# Designing a minibinder against a DUF3343 domain-containing protein

The target is a DUF3343 domain-containing protein from Eggerthellaceae.

Target sequence: MASFVIAFDSTHAAIAAQEVLKKPPNGADPVRFSVVSTPAEISAGCGISLSFEAETRINALETLALIHEFYQLASLYERVGDACERRFELLGGGLIGW

Starting minibinder: NNEENEENYTPEERAEAREVRRLVRIGTRMALRLAKQGRARGDERKEERAIQLLARLFGVGANLREMPRIRLRRARRVLRLLRRLAQ

A model of the two together, with the target as the first chain:
């Protein structure tokens, strides 16, 4: 199991995303999550983020995709490193230069 | 609401923005399917490439600073790359 955080640019988006994960479209299984303070390492417009665990990065990206059906300014990070040197690796979303 | 703020878009730009959303949705499903295939087959290169292309699609969907026509061009390019990866 790996740990992930989805960050948002507004409180409205963070609240809406919780409902999506509790009752996903198309009969998908609910995603268990915790509401957390946005880690200081993450630049976001909202102090609330969603923390969850997933078996693979692919599974975490599936969770982000559910939210992106309704709100595109959500960003997915993986929590990496140990407790003393934790870092957050951006996996998708947000304003990424392409 | 997943729609961009289209208040200042022309009808053509609004149509382009709708097409971007459609292509991002299609591409996301394809990229996830290809990443799963790569993982199941032990094909790390395919898995990683599919994840990279998925990240590009998320970026196209979120980059509201760019004009819809530019975002559409980027989405189409990612879809072509996904189709090649699927071969």
């Amino acid at each position: 199991m790996a740990s992930f955080v989805i960050a948002f640019d507004s409180t409205h988006a963070a609240i809406a995303a919780q409902e999506v994960l509790k009752k996903p479209p198309n009969g998908a299984d609910p995603v268990r999550f915790s509401v957390v303070s946005t880690p200081a390492e993450i630049s976001a417009g909202c102090g609330i983020s969603l923390s969850f665990e997933a078996e693979t990065r692919i599974n975490a990206l599936e969770t982000l995709a559910l939210i992106h059906e309704f709100y595109q300014l959500a960003s997915l990070y993986e929590r990496v490193g140990d407790a003393c040197e934790r870092r957050f690796e951006l996996l998708g979303g947000g304003l990424i230069g392409w | 609401n997943n729609e961009e703020n289209e208040e200042n878009y022309t009808p053509e730009e609004r149509a382009e923005a709708r097409e971007v959303r459609r292509l991002v949705r299609i591409g996301t499903r394809m990229a996830l399917r290809l990443a799963k295939q790569g993982r199941a087959r032990g094909d790390e290169r395919k898995e990683e490439r599919a994840i990279q292309l998925l990240a590009r699609l998320f970026g196209v969907g979120a980059n509201l600073r760019e004009m819809p026509r530019i975002r559409l061009r980027r989405a189409r390019r990612v879809l072509r790359l996904l189709r090649r990866l699927a071969q």

All structures and binding effects described here are predicted by computation, not measured in a laboratory.

## R39F and F58S

With R39F and F58S, the variant scores far below the starting design, which remains the baseline. Binder Arg39, in helix 1, originally lies against target Thr56 and Ile58, while Phe58, in helix 2, covers target Leu64, Ala65 and His68. The variant cannot be placed reliably on the target. Trading a broad ring for a small polar serine plausibly costs packing, but either substitution could be responsible.

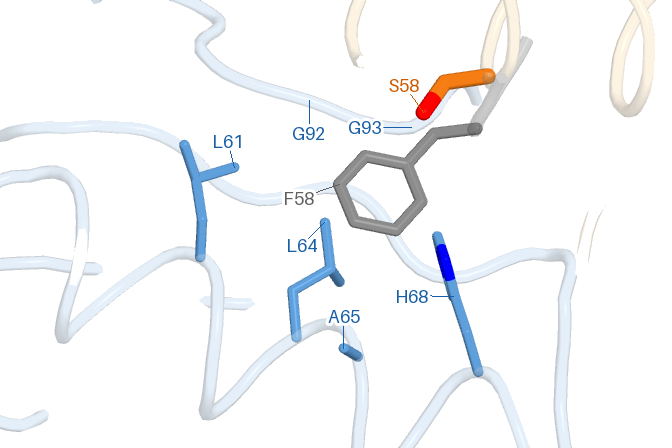
F58S near target Leu64, Ala65 and His68, with the old side chain in gray, the new one in orange and target residues in blue. Here and below, any dashes link polar atoms that lie close in one sampled model; some don't hold up in repeat predictions, and the text doesn't count them.

## L54F and R56H

The predicted effect of L54F with R56H is strongly negative. In the binder's helix 2, Leu54 meets target Leu61, whereas Arg56 has no lasting partner on the target. No dependable binding arrangement emerges for the variant. Suspicion falls on the enlarged contact residue, though the pair alone cannot settle the matter.

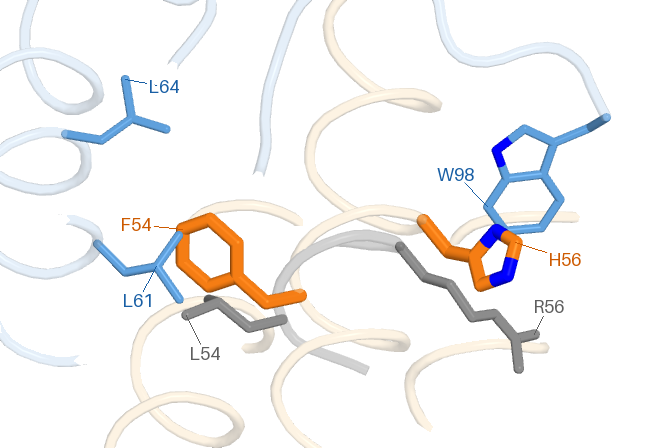
L54F and R56H, with target Leu61, Leu64 and Trp98.

## L54M and F58I

Combining L54M and F58I ranks far worse than the baseline. Binder Leu54 and Phe58 sit one helical turn apart and together cover target Leu61, Leu64, Ala65 and His68. Both replacements are hydrophobic, yet the variant's position on the target becomes uncertain. This suggests that side-chain shape matters here, without showing which position is more sensitive.

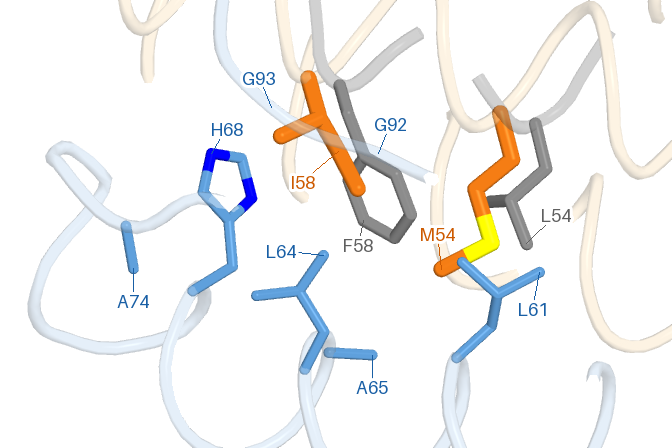
F58I and L54M, with target residues including Leu61, Leu64, Ala65 and His68.

## N2S and V60I

N2S together with V60I is expected to help, and this variant becomes the baseline. In the binder's N-terminal loop, Asn2 grazes target Gln72, and Ser2 instead grazes Tyr71. Binder position 60, in helix 2, makes no consistent target contact as either valine or isoleucine. These contacts do not explain the gain, and neither substitution can be credited alone.

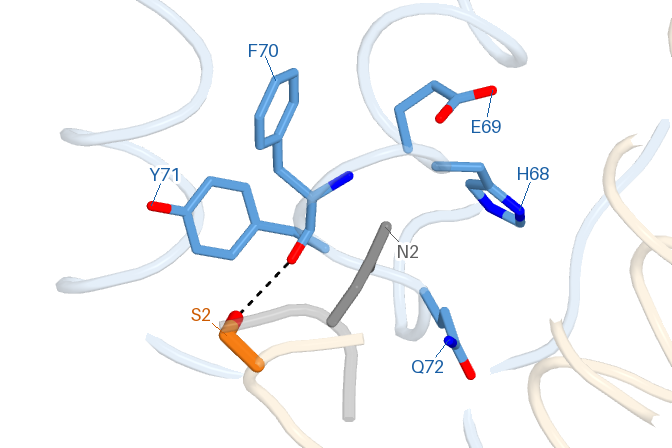
N2S beside the target stretch from His68 to Gln72.

## N1T and E47D

The modelled interface deteriorates sharply with N1T and E47D. Binder Asn1 only brushes target Phe70 and Gln72, while Glu47, in helix 2, rests against target Ile58. The variant has no trustworthy placement. Aspartate keeps the charge but is one methylene shorter, so it may offer Ile58 less nonpolar surface, although the terminal substitution could also contribute.

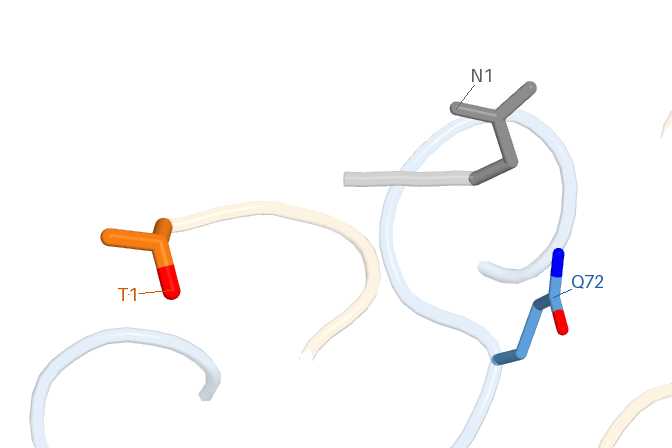
N1T near target Gln72, with the variant laid onto the earlier design's pose.

## L32I

L32I scores far below the baseline. Binder Leu32, in helix 1, touches both Leu61 and Glu62 of the target. Ile32 retains only Glu62, and binder Lys36 also stops packing against that glutamate. Leucine and isoleucine are isomers, but isoleucine branches closer to the backbone. The site therefore appears to select for shape as well as hydrophobicity.

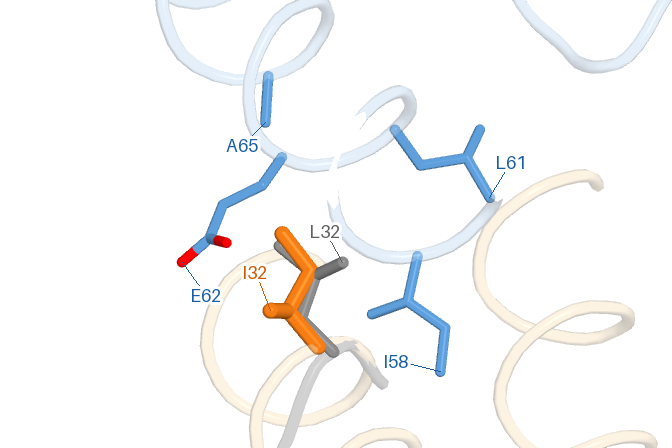
L32I, with target Ile58, Leu61, Glu62 and Ala65.

## R25K

R25K ranks about level with the baseline and is not kept. Binder Arg25, in helix 1, lies along target Glu69, which Lys25 only just reaches. The positive charge is preserved opposite the acidic residue, and the closer fit of arginine seems to add little.

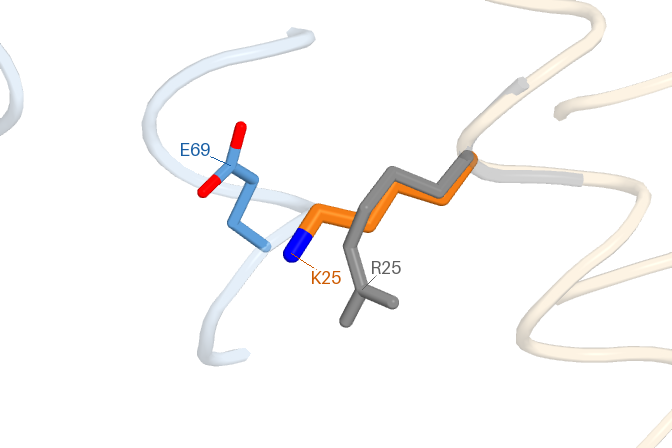
R25K opposite target Glu69.

## R29M and I51L

The pair R29M and I51L is expected to hurt. In the binder's helix 1, Arg29 has a marginal contact with target Glu69 that methionine gives up. In helix 2, Ile51 meets target Leu61, but Leu51 shifts to Ile58. The cost could come from removing a positive charge near a glutamate, from the redirected packing, or from both.

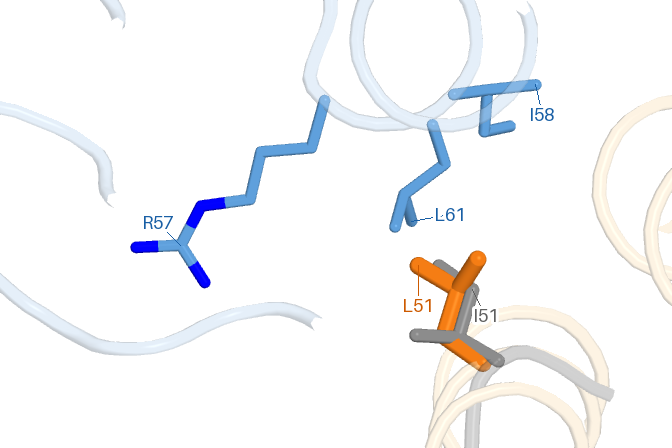
I51L, with target Arg57, Ile58 and Leu61.

## E48L

For E48L, the predicted effect is strongly negative. Neither Glu48 nor Leu48, in the binder's helix 2, holds a persistent contact with the target, so direct contacts do not account for the result. Target Arg57 is nearby, and a lost longer-range attraction is one possibility. A position without an obvious partner is not necessarily free to change.

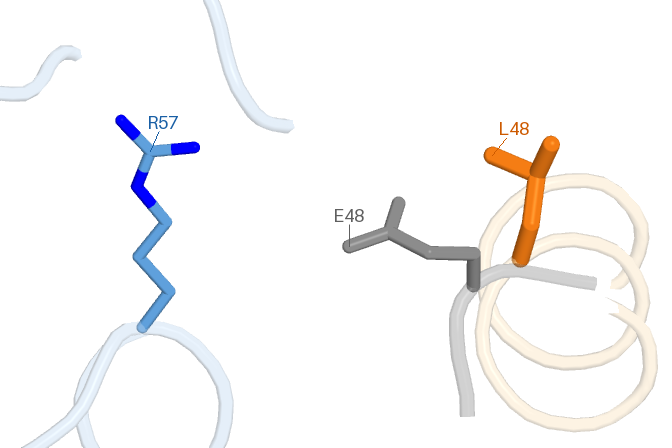
E48L near target Arg57.

## L54F

On its own, L54F ranks far worse. The baseline pairs binder Leu54 with target Leu61, whereas the phenylalanine variant finds no convincing placement. This substitution is thus sufficient for a loss like that seen when it accompanied R56H. A rigid aromatic ring probably fits poorly into the space leucine occupies.

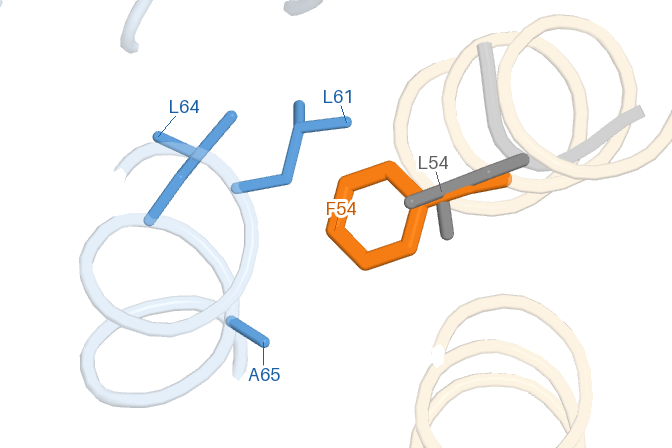
L54F, with target Leu61, Leu64 and Ala65.

## R21Y

The variant carrying R21Y scores far below the baseline. Binder Arg21, in helix 1, skims target Gln72, and Tyr21 skims both Gln72 and Glu69. Such faint contacts leave the large drop unexplained. Removing a positive charge near an acidic part of the target may play a role.

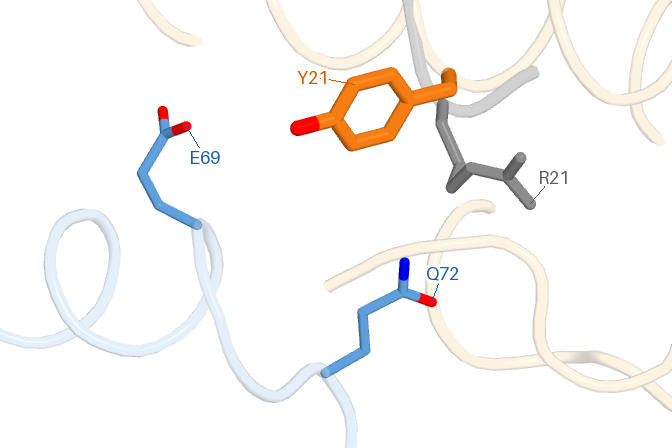
R21Y, with target Glu69 and Gln72.

## L64F

With L64F, the modelled interface improves greatly, and the variant becomes the baseline. Binder Leu64, in the loop after helix 2, hardly reaches target Gln72. The larger Phe64 settles against both Gln72 and Leu73.

The binder's N-terminus also gains contacts: Asn1 lies against target Phe70, Ser2 forms a hydrogen bond to Gln72, and Glu3 bonds to Gln72 through its backbone. The ring may fill underused space and help seat the terminus along this target loop.

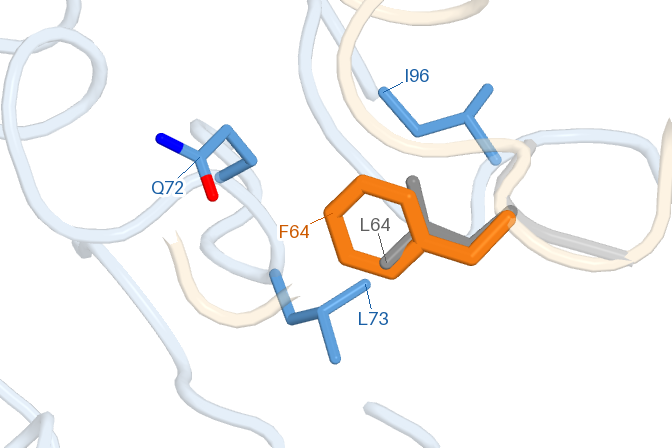
L64F, with target Gln72, Leu73 and Ile96.

## E3Q and R25N

E3Q with R25N has an essentially neutral predicted effect, so the baseline stands. Like binder Glu3, Gln3 lies against target Tyr71 and Leu73 and hydrogen-bonds with Gln72 and the Leu73 backbone. It adds a hydrogen bond to target Asp9, while binder Ser2 loses its bond to Gln72.

Binder Arg25 packs and forms a salt bridge with target Glu69, but the short, uncharged Asn25 scarcely reaches it. Either neither charge is essential, or gains and losses cancel.

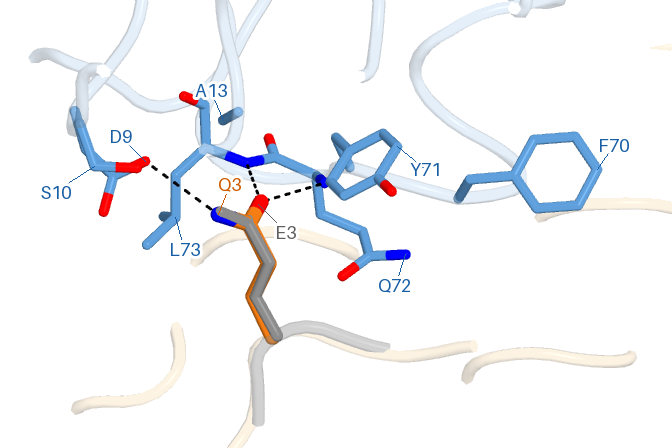
E3Q, with target residues including Asp9, Tyr71, Gln72 and Leu73.

## L57I

L57I scores about the same as the baseline and is not carried forward. Binder Leu57, in helix 2, has only a glancing contact with target His68, which Ile57 lacks. The exchange that is so costly at binder position 32 is tolerated here, probably because there is little target packing to disturb.

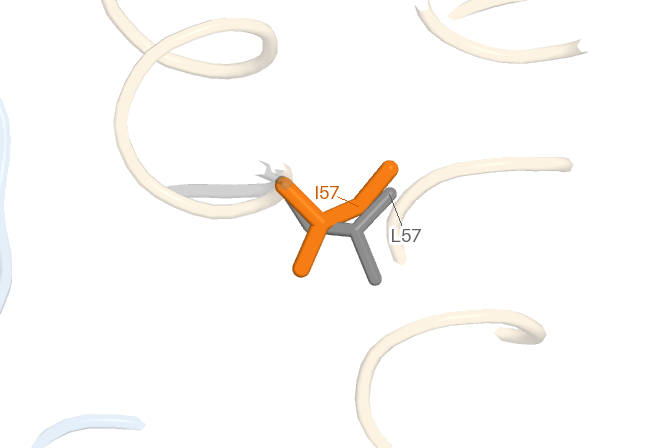
L57I, with no target residue close enough to be drawn.

## E3L and K36R

Together, E3L and K36R are expected to hurt considerably. Binder Leu3 merely brushes target Phe70, giving up the packing and hydrogen bonds that Glu3 makes along target Tyr71, Gln72 and Leu73. In helix 1, Arg36 keeps the salt bridge from Lys36 to target Glu62 but loses the packing against Ile58 and Glu62. Binder Ala62 also parts from target Gly94. Leucine's side chain cannot form hydrogen bonds, which makes position 3 a plausible source of the loss.

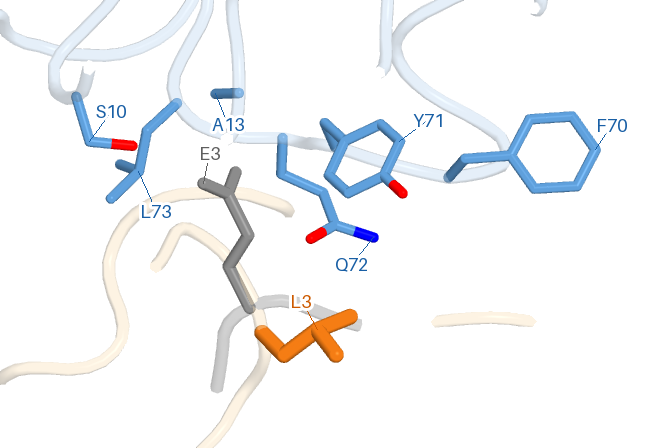
E3L, with target residues including Phe70, Tyr71, Gln72 and Leu73.

## L32F

The modelled interface deteriorates severely with L32F. Binder Phe32 keeps leucine's contacts with target Leu61 and Glu62 and extends to Ile58 and Ala65, while binder Phe58 gains Leu61. However, binder Glu3 loses its hydrogen bonds with target Gln72 and Leu73.

The ring may shift the binder enough to loosen that distant attachment, so extra local contact need not be a net gain. Taken with L32I, this points to a close preference for leucine's shape.

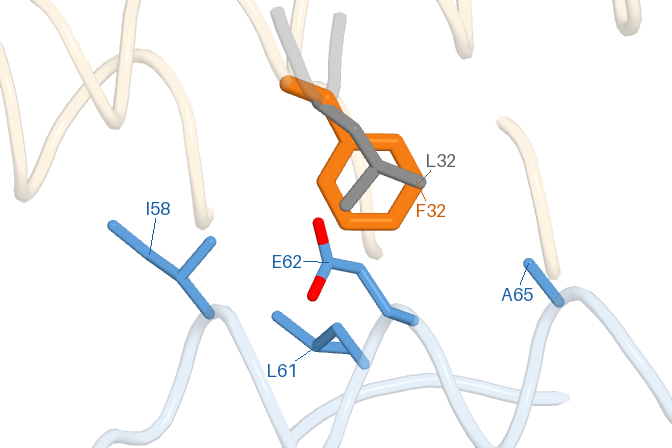
L32F, with target Ile58, Leu61, Glu62 and Ala65.

## K36R

Alone, K36R leaves the ranking essentially unchanged, and the baseline keeps lysine. Binder Arg36 again preserves the salt bridge to target Glu62 while shedding the packing against Ile58 and Glu62, which suggests that this packing is dispensable. The result also implicates E3L as the main cause of the large loss when the two were combined.

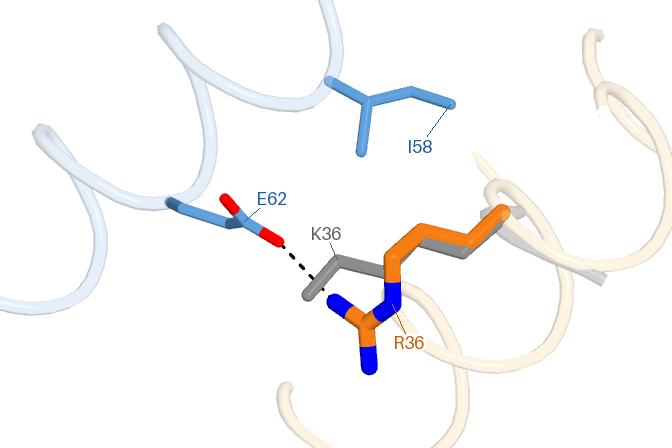
K36R, with target Ile58 and Glu62.

## T28I and A55Q

The predicted effect of T28I with A55Q is positive, and both enter the baseline. In the binder's helix 1, Thr28 just grazes target Ala65, whereas Ile28 sets its nonpolar side chain against His68. In helix 2, Ala55 is only marginally in contact with target Leu91. The longer Gln55 hydrogen-bonds to the backbone of that strand residue and lies against Ile96.

These additions apparently outweigh the lost contacts of binder Ile51 with target Leu61 and binder Ala62 with target Gly94. The share due to each substitution is unknown.

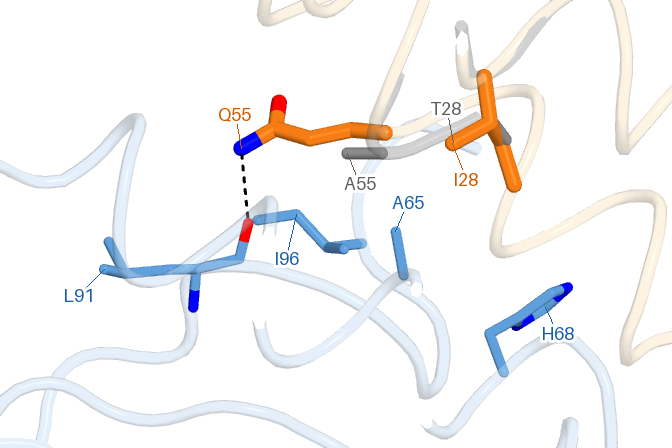
A55Q and T28I, with target Ala65, His68, Leu91 and Ile96.

## F58L

F58L ranks worse than the baseline and is not retained. Binder Leu58 still meets target Leu64 and His68 but lacks phenylalanine's contact with Ala65. Elsewhere, binder Leu32 loses target Leu61 and Glu3 loses its bonds to the backbone of Gln72 and Leu73, although binder Ile51 gains target Ile58. The full ring seems to span this patch best, consistent with the losses in the paired variants containing Ser58 or Ile58.

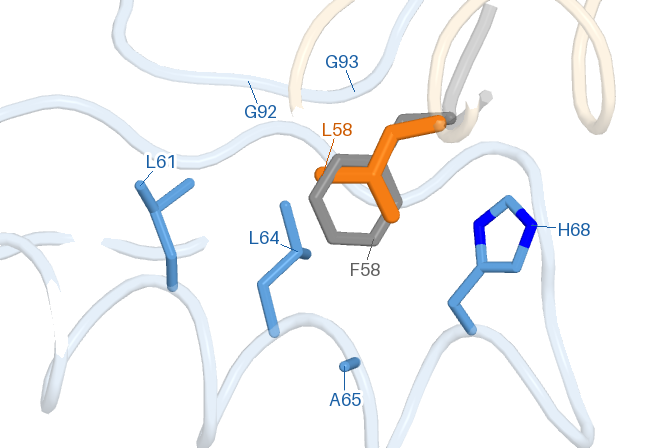
F58L, with target residues including Leu61, Leu64, Ala65 and His68.

## The final design

The best design carries N2S, T28I, A55Q, V60I and L64F. It ranks far better than the starting design, and its interface is predicted with confidence.

Final sequence: NSEENEENYTPEERAEAREVRRLVRIGIRMALRLAKQGRARGDERKEERAIQLLQRLFGIGANFREMPRIRLRRARRVLRLLRRLAQ

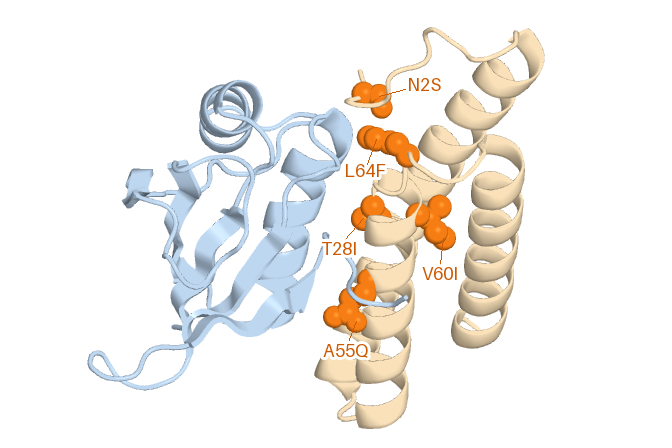
The whole final complex, with the target in pale blue, the binder in pale orange and side chains that differ from the start as orange spheres.

## What this target wants from a binder

Along the target helix from Ile58 to Glu69, the predictions favor closely fitted hydrophobic side chains: binder Leu32 and Leu54 against target Leu61, and binder Phe58 across target Leu64, Ala65 and His68. Binder Ala35, Arg39 and Glu47 surround target Ile58. Binder Lys36 and Arg25 supply salt bridges to target Glu62 and Glu69, with either lysine or arginine acceptable at each position.

At the target loop from Tyr71 to Leu73, they favor an aromatic ring at binder position 64 and a hydrogen-bonding side chain, glutamate or probably glutamine, at position 3. Binder Ile28 against target His68 and Gln55 reaching target Leu91 and Ile96 are favored as a pair. So are Ser2 and Ile60, for less clear reasons.

The predictions disfavor isoleucine or phenylalanine at binder position 32, phenylalanine at 54, a smaller side chain at 58 and probably leucine at 3. They also argue against R21Y and E48L, despite little direct contact at those positions. Overall, they favor preserving the shape of the central contacts and adding reach where the binder falls just short of the target.